Replacements in a minibinder against an AP complex mu/sigma subunit domain

The surface covered by the binder lay across strands and a neighbouring helix of an AP complex mu/sigma subunit domain-containing protein from Opisthokonta. It mixed aliphatic and aromatic side chains with polar and acidic ones. All structures and binding effects described here were computed, and none was measured in an experiment.

Target sequence: MIYCIIGFNTNGENRFYRTYSEIDIEEVKSHFNNKSVSIRYLKNYNAVFHRYANMVIAVCVDKEENLLLVGTIINRLMQTFDLLISNICELNFVYALDRIYEVIDRFIMDGKIIEMEPIKLANALNNE

Starting binder, 81 residues: MKKEFIKLDVEIVKEFLKKLYKKPKSKSIKKQVKKLIKEAKKLKKLLSKYSGDASFKKLYKILQKILKKAKKLQKEIKKSN

Predicted complex (target, then binder):
């Protein structure tokens, strides 16, 4: 189960988030270590962090979740954002929040992954 | 596809392999190693299409090392069964 997804900049400012379970997103963010990819095994959850330029995406999951799959999903989310927003950067994320939340809600429902193909998802969203 | 997304996929596979080596007795380790090998092979095949690019050639070599280590771990797990 996915507990949350958080988008924040390298200064720690939140840009978007979704929670699917009770979790302290600021506590989650405190585990970011500035690596482009990081996997953290924590007491109550596991976390995967991806940094691309000055933006960070963190996904927190239960201890039983497949972390390779989680890391792949983050990268596919970023690919989908890049297809729909033209360029991934902090400024474009701010101006495209509605689109960002549409993408997230198509990938994840009630903490469960429901779509995994960036091109398929981008085509579906563009046809609406 | 942008090079940065392929680089991130390679980093994920590399980081996951490191975690598997730290916990080689974990539950479902056999399935996890098999999945890692499958994903690494997919990335290696993708990168072979760009053999003329030096940065992709470096990533290809990293994947070869990852596959070698992952197959060694898989063999060790099978001996434990």
């Amino acid at each position: 189960m996915i507990y949350c997804i958080i988008g924040f900049n390298t200064n720690g400012e939140n840009r978007f988030y979704r929670t699917y379970s009770e979790i302290d997103i600021e506590e989650v963010k405190s585990h970011f270590n500035n690596k482009s990819v990081s996997i953290r095994y924590l007491k109550n959850y596991n976390a995967v962090f991806h940094r691309y330029a000055n933006m960070v995406i963190a996904v927190c999951v239960d201890k039983e979740e497949n972390l390779l799959l989680v890391g792949t999903i983050i990268n596919r989310l970023m690919q989908t954002f890049d297809l729909l927003i033209s360029n991934i950067c902090e400024l474009n994320f701010v101006y495209a929040l509605d689109r960002i939340y549409e993408v997230i809600d198509r990938f994840i429902m009630d903490g469960k992954i429901i779509e995994m193909e960036p091109i398929k998802l981008a085509n579906a969203l563009n046809n609406e | 596809m942008k090079k940065e997304f392929i680089k991130l996929d390679v980093e994920i596979v590399k980081e996951f392999l490191k975690k598997l080596y730290k916990k080689p007795k974990s539950k479902s380790i056999k399935k996890q190693v098999k999945k890692l090998i499958k994903e690494a092979k997919k990335l290696k095949k993708l990168l072979s299409k760009y053999s003329g690019d030096a940065s992709f050639k470096k990533l290809y070599k990293i994947l070869q090392k990852i596959l070698k280590k992952a197959k060694k771990l898989q063999k060790e797990i099978k001996k434990s069964n």

The binder's first helix made most of the contacts, running from the target's M78, Q79 and D82, past N75, to I39, Y41 and L68. Each round made replacements in the binder and compared the result with the parent, the best design up to that point.

Round 1 introduced F5H and L20Q, both in the first helix, and computed binding went down sharply. F5 had rested against the target's M78, Q79, D82 and I88, with a backbone hydrogen bond to N75, while L20 had no steady contact. The variant could not be placed reliably. Histidine is smaller and more polar than phenylalanine and may have suited M78 less well, though L20Q could also have unsettled the fold.

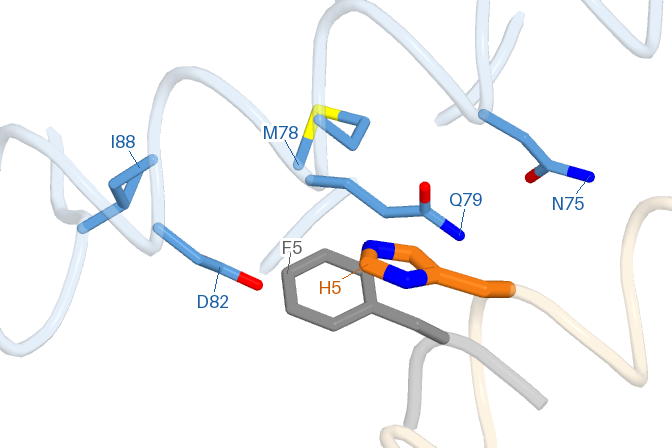
F5H near the target's N75, M78, Q79, D82 and I88, with the old side chain gray, the new one orange and target residues blue. Only one of the repeated predictions is pictured each time, with dashes for its possible hydrogen bonds; the description keeps to bonds found in a majority of the models.

Round 2 combined I12F, K19Q, K25L and E39A, and the modelled interaction got much stronger. In the first helix, I12 had touched the target's V37, H50 and G71. F12 gave up V37, kept the others and reached I39, V48, L67 and L68, suggesting that the ring filled a hydrophobic hollow between strands and helix. Q19 stayed against the target's I39 and Y41 but lost the lysine's hydrogen bond to the I39 backbone. Neither the loop residue L25 nor A39 in the second helix made steady contact. F12 was the likeliest contributor, but it was not tested alone. All four replacements entered the new parent.

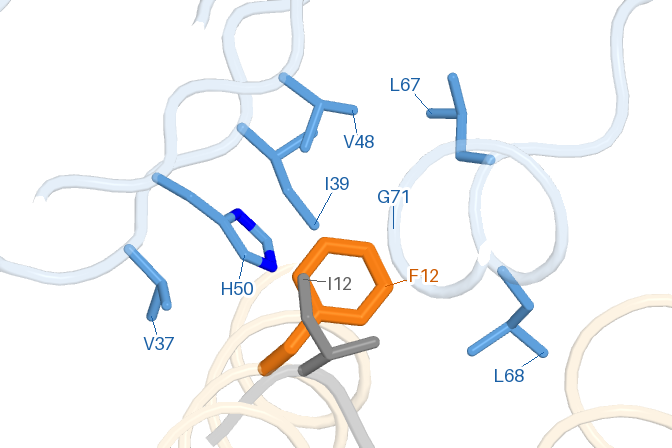
I12F among the target's V37, I39, V48, H50, L67, L68 and G71.

In round 3, F5H with L8G was predicted to be strongly deleterious. The parent's F5 lay against the target's Y52, M78, Q79 and D82, and L8, a turn along the helix, only grazed S36, V37 and nearby residues. No dependable binding arrangement emerged. Glycine removes the side chain and tends to destabilize helices, which may have compounded the change at position 5.

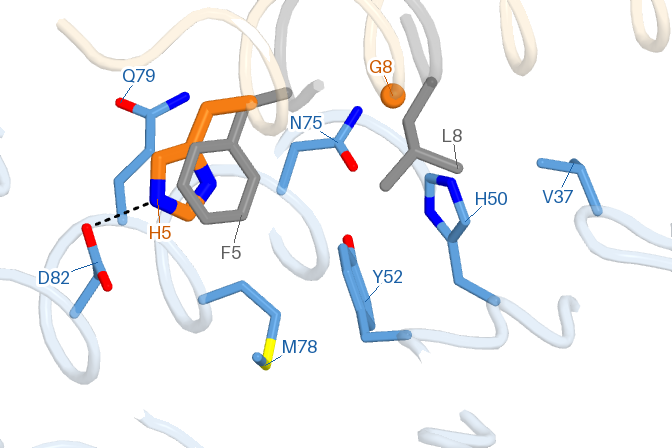
F5H and L8G with the target's V37, H50, Y52, N75, M78, Q79 and D82.

Round 4 tried L8F and K35H, and computed binding went down. F8 made fuller contact than leucine with the target's V37, H50, R51 and Y52, and the binder's E4 gained a hydrogen bond to Y52. In the second helix, H35 brushed the target's N66 and L68 as lysine had. These added contacts did not explain the decline, and the parent stayed.

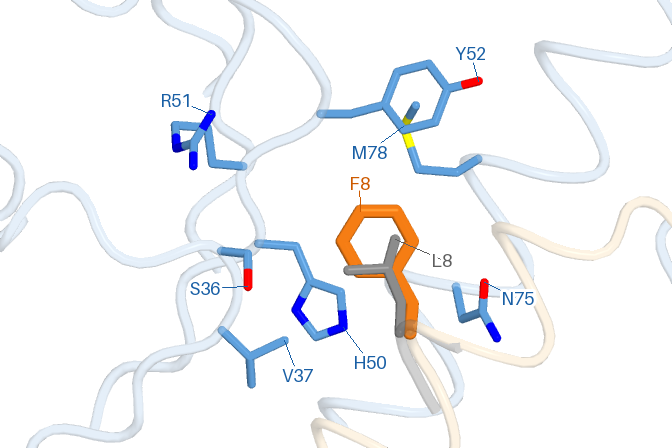
L8F beside the target's S36, V37, H50, R51, Y52, N75 and M78.

The pair in round 5, L8M and F12L, was predicted to be about neutral. M8 settled against the target's S36, H50 and Y52, whereas L12 kept only L68 and G71 of the ring's partners. The binder also lost E4's contact with Y52, F5's backbone hydrogen bond to N75 and D9's packing against N75. Methionine may have offset these losses, or leucine may simply have been adequate at position 12. Neither was carried forward.

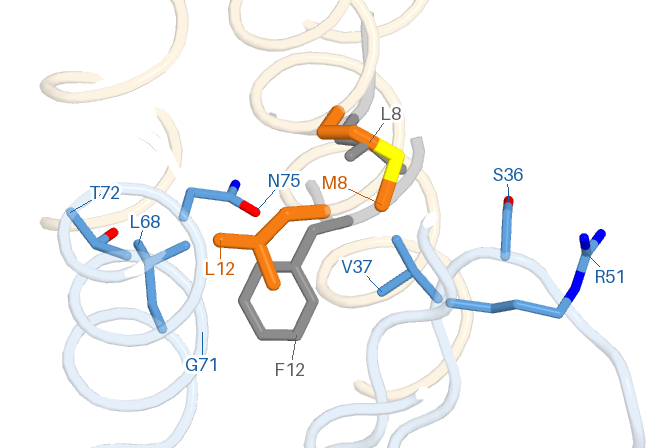
F12L and L8M near the target's S36, V37, R51, L68, G71, T72 and N75.

With F5R and K23P in round 6, the modelled interaction got far weaker. The position of the binder became uncertain, so there was no sign that arginine paired with the target's D82. A charged, flexible side chain probably substituted poorly for the ring against M78 and Y52. Proline also removed a loop lysine that had touched the target's Y41, and may have restricted the loop.

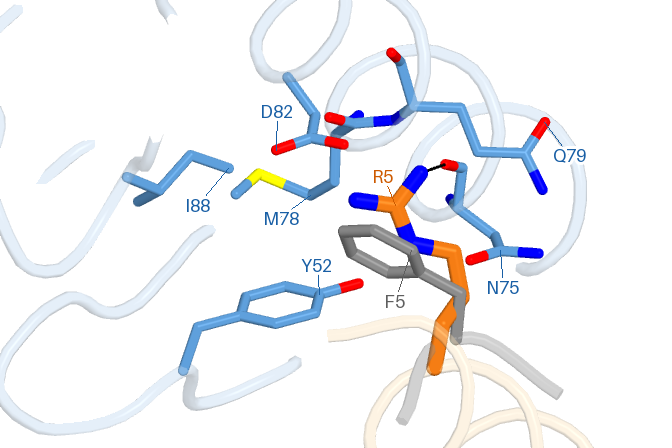
F5R with the target's Y52, N75, M78, Q79, D82 and I88.

Round 7 brought in L8M, E15Q, F16W and Q32L, and computed binding fell steeply. In the parent's first helix, E15 had lain against the target's I39, and F16 against I39, L67 and L68; Q32 in the second helix had skimmed L68. The variant gave no trustworthy complex. Since L8M had appeared in a neutral pair, the others were more suspect, particularly tryptophan, which may have been too bulky for that space.

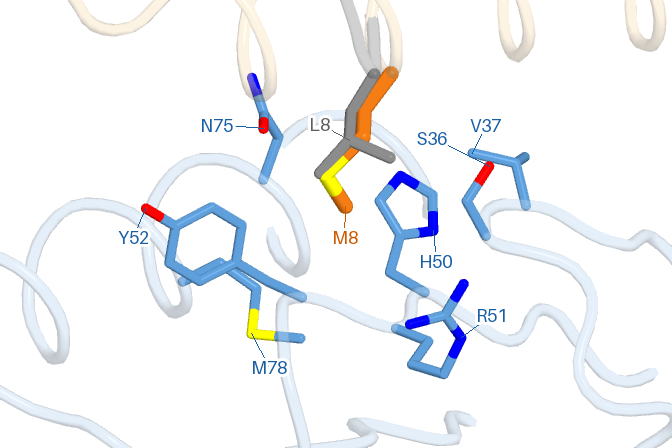
L8M near the target's S36, V37, H50, R51, Y52, N75 and M78.

For round 8, the replacements E4G, F12Y, E15Q and K18V were together predicted to be highly deleterious. All lay in the first helix, and no reliable placement was found. Tyrosine may have pushed a hydroxyl into the hollow lined by the target's V48 and L67, while glycine removed E4's contact with Y52. Any relief from removing the binder's K18, which sat near the like charge of the target's K35, was not apparent.

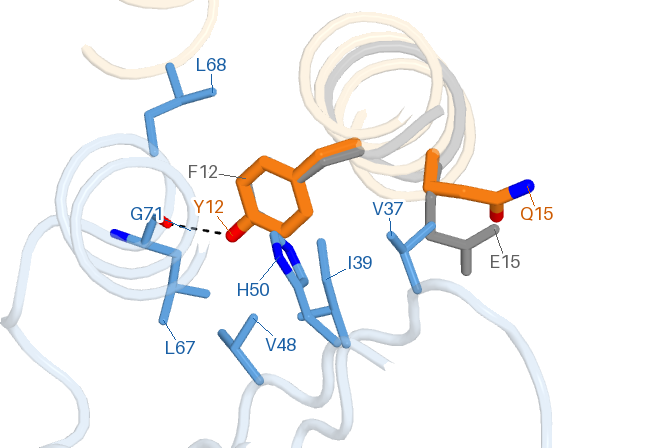
F12Y and E15Q with the target's V37, I39, V48, H50, L67, L68 and G71.

Round 9 paired K2P with F16R, and the modelled interaction got much weaker. K2, just ahead of the first helix, had formed a salt bridge with the target's D82, which proline cannot make. Arginine put a charge where F16 had met the target's nonpolar I39, L67 and L68. Either could have explained why the binder no longer docked convincingly.

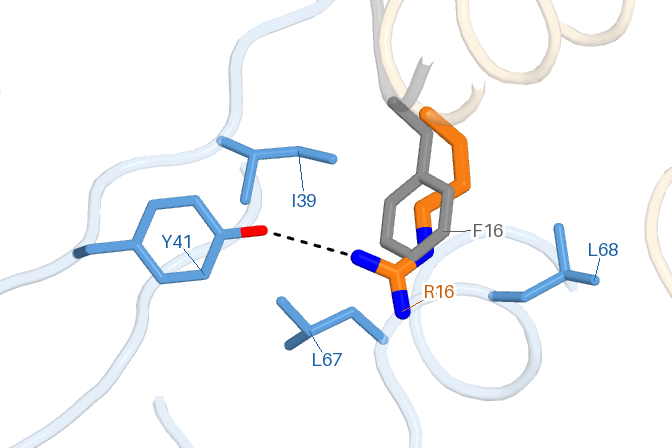
F16R facing the target's I39, Y41, L67 and L68.

After M1Q and D9S in round 10, computed binding went far down. The terminal M1 had leaned on the target's Q79, and D9 in the first helix had packed against N75 and hydrogen bonded to it. The variant's arrangement was unresolved. Serine may have been too short to reach N75, but its effect could not be separated from that of M1Q.

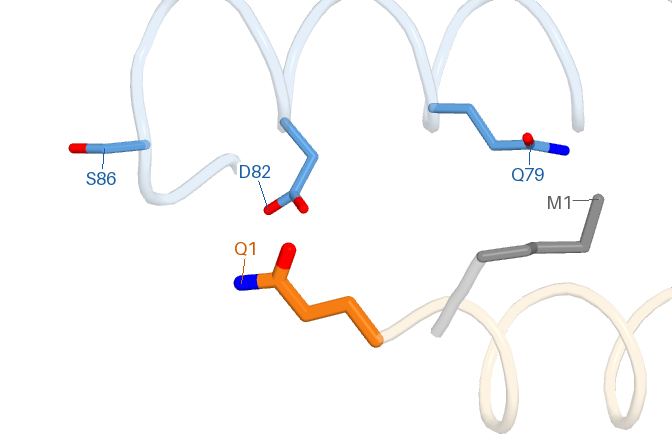
M1Q near the target's Q79, D82 and S86, with the variant laid onto the parent's pose.

Round 11 made M1L, F16Q, K18D and Q32K, a set predicted to be strongly deleterious. Aspartate at position 18 might have attracted the target's K35, but no credible complex formed to show it. Glutamine placed a polar amide at position 16, plausibly a poor match for the target's I39 and leucines. The changes beside the target's Q79 and L68, at positions 1 and 32, further blurred the cause.

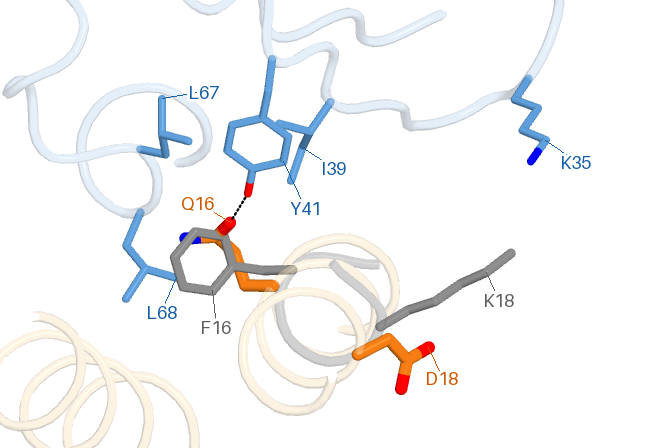
F16Q and K18D with the target's K35, I39, Y41, L67 and L68.

F5T and F16Y, in round 12, made the modelled interaction far weaker. Both altered rings that had packed against the target, and the binder's placement was again unreliable. Threonine was probably too small to span the target's Y52 and M78, and tyrosine added size and polarity beside L67 and L68.

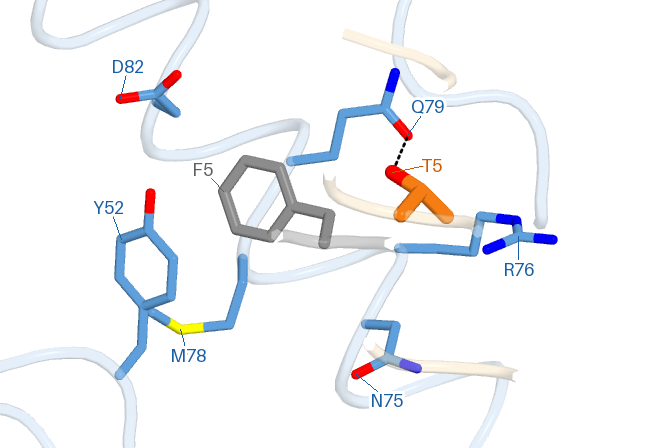
F5T near the target's Y52, N75, R76, M78, Q79 and D82.

Round 13 tested F16L and K35D, and computed binding went up. L16 kept the target's I39 and L68 but no longer reached L67. The binder's D35 only grazed N66 and L68, as the lysine had. A compact hydrophobic side chain may have fitted more comfortably, or the charge reversal may have helped this lysine-rich binder, but the contacts did not settle the matter. Both replacements passed into the new parent.

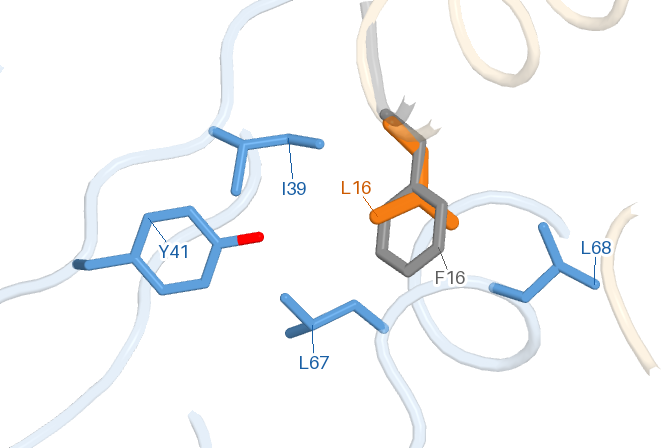
F16L beside the target's I39, Y41, L67 and L68.

In round 14, F5H and K57R were predicted to be markedly deleterious. The binder held its place, and H5 still touched the target's Y52, M78 and Q79, but the contact with D82 and the backbone hydrogen bond to N75 were gone. The binder's M1 also left Q79, while F12 picked up V37. Position 57, in the third helix, had no steady contact before or after, making histidine the more probable cause.

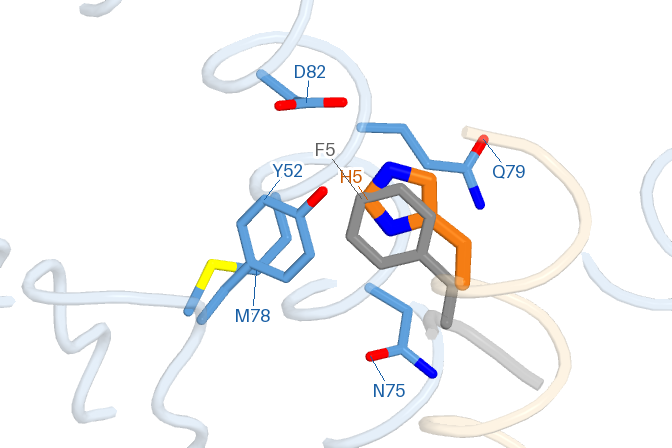
F5H with the target's Y52, N75, M78, Q79 and D82.

Round 15 applied E4L, F5I, V13A and L16A to the first helix, and the modelled interaction weakened greatly. No well-defined complex remained. Isoleucine kept position 5 nonpolar but lacked the flat ring, and the alanines trimmed side chains that had contacted or grazed the target's L68. Lost packing at both ends of the helix was a reasonable explanation, though E4L also changed a contact with the target's Y52.

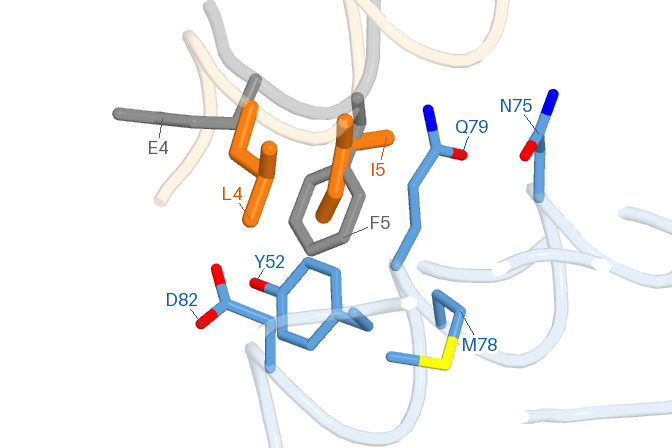
F5I and E4L near the target's Y52, N75, M78, Q79 and D82.

Round 16 joined F5H to S28K, and computed binding dropped a long way. H5 kept the backbone hydrogen bond to the target's N75 and added hydrogen bonds to N75 and D82, but no longer packed against Y52. In the second helix, K28 formed a salt bridge with the target's E64 where serine had made no steady contact. The binder's E11 lost V37 as F12 gained it. The new polar contacts apparently could not make up for the phenylalanine's nonpolar surface.

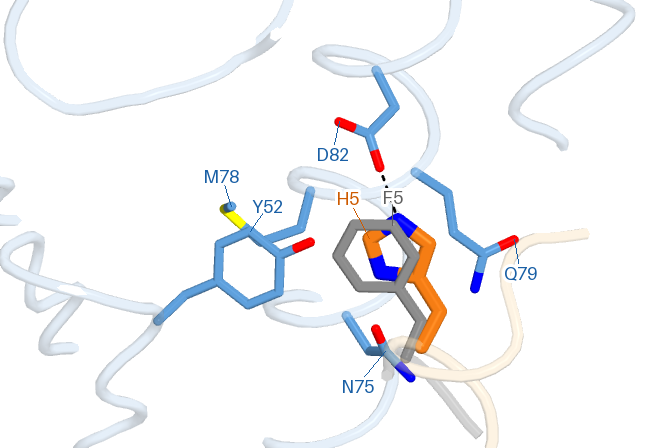
F5H among the target's Y52, N75, M78, Q79 and D82.

The best design overall came from round 13 and carried I12F, F16L, K19Q, K25L, K35D and E39A. Its predicted binding was far stronger than that of the start, and its interface was modelled with confidence.

Final binder: MKKEFIKLDVEFVKELLKQLYKKPLSKSIKKQVKDLIKAAKKLKKLLSKYSGDASFKKLYKILQKILKKAKKLQKEIKKSN

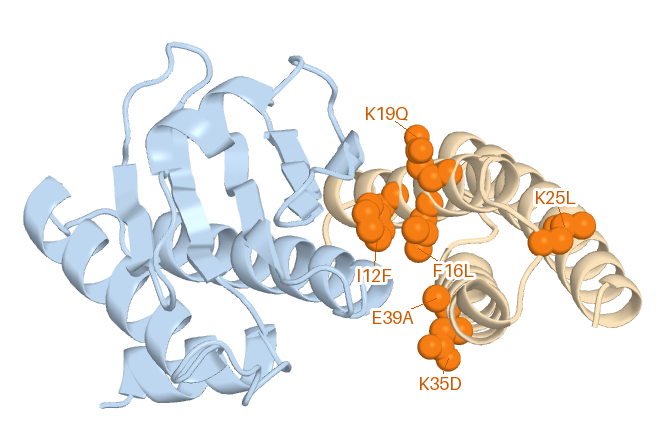
The final complex, with the target pale blue, the binder pale orange and side chains that differ from the start as orange spheres.

The predictions favored a helix with a hydrophobic stripe at binder positions 5, 12 and 16. Position 5 did best as phenylalanine against the target's Y52, M78, Q79 and D82; every variant that changed it fared far worse, although each carried other replacements. Position 12 suited phenylalanine in the hollow around the target's V48, H50, L67 and G71, with leucine tolerated alongside M8. Position 16 suited leucine or phenylalanine against the target's I39 and L68, and a moderate nonpolar side chain sufficed at position 8.

Around this stripe, the favored design kept K2 paired with the target's D82, D9 hydrogen bonded to N75, and E15 and Q19 against I39. The predictions argued against polar, charged or much smaller residues in the stripe, extra bulk at position 16 and glycine in the first helix. Added hydrogen bonds or salt bridges were no reason to give up the ring at position 5.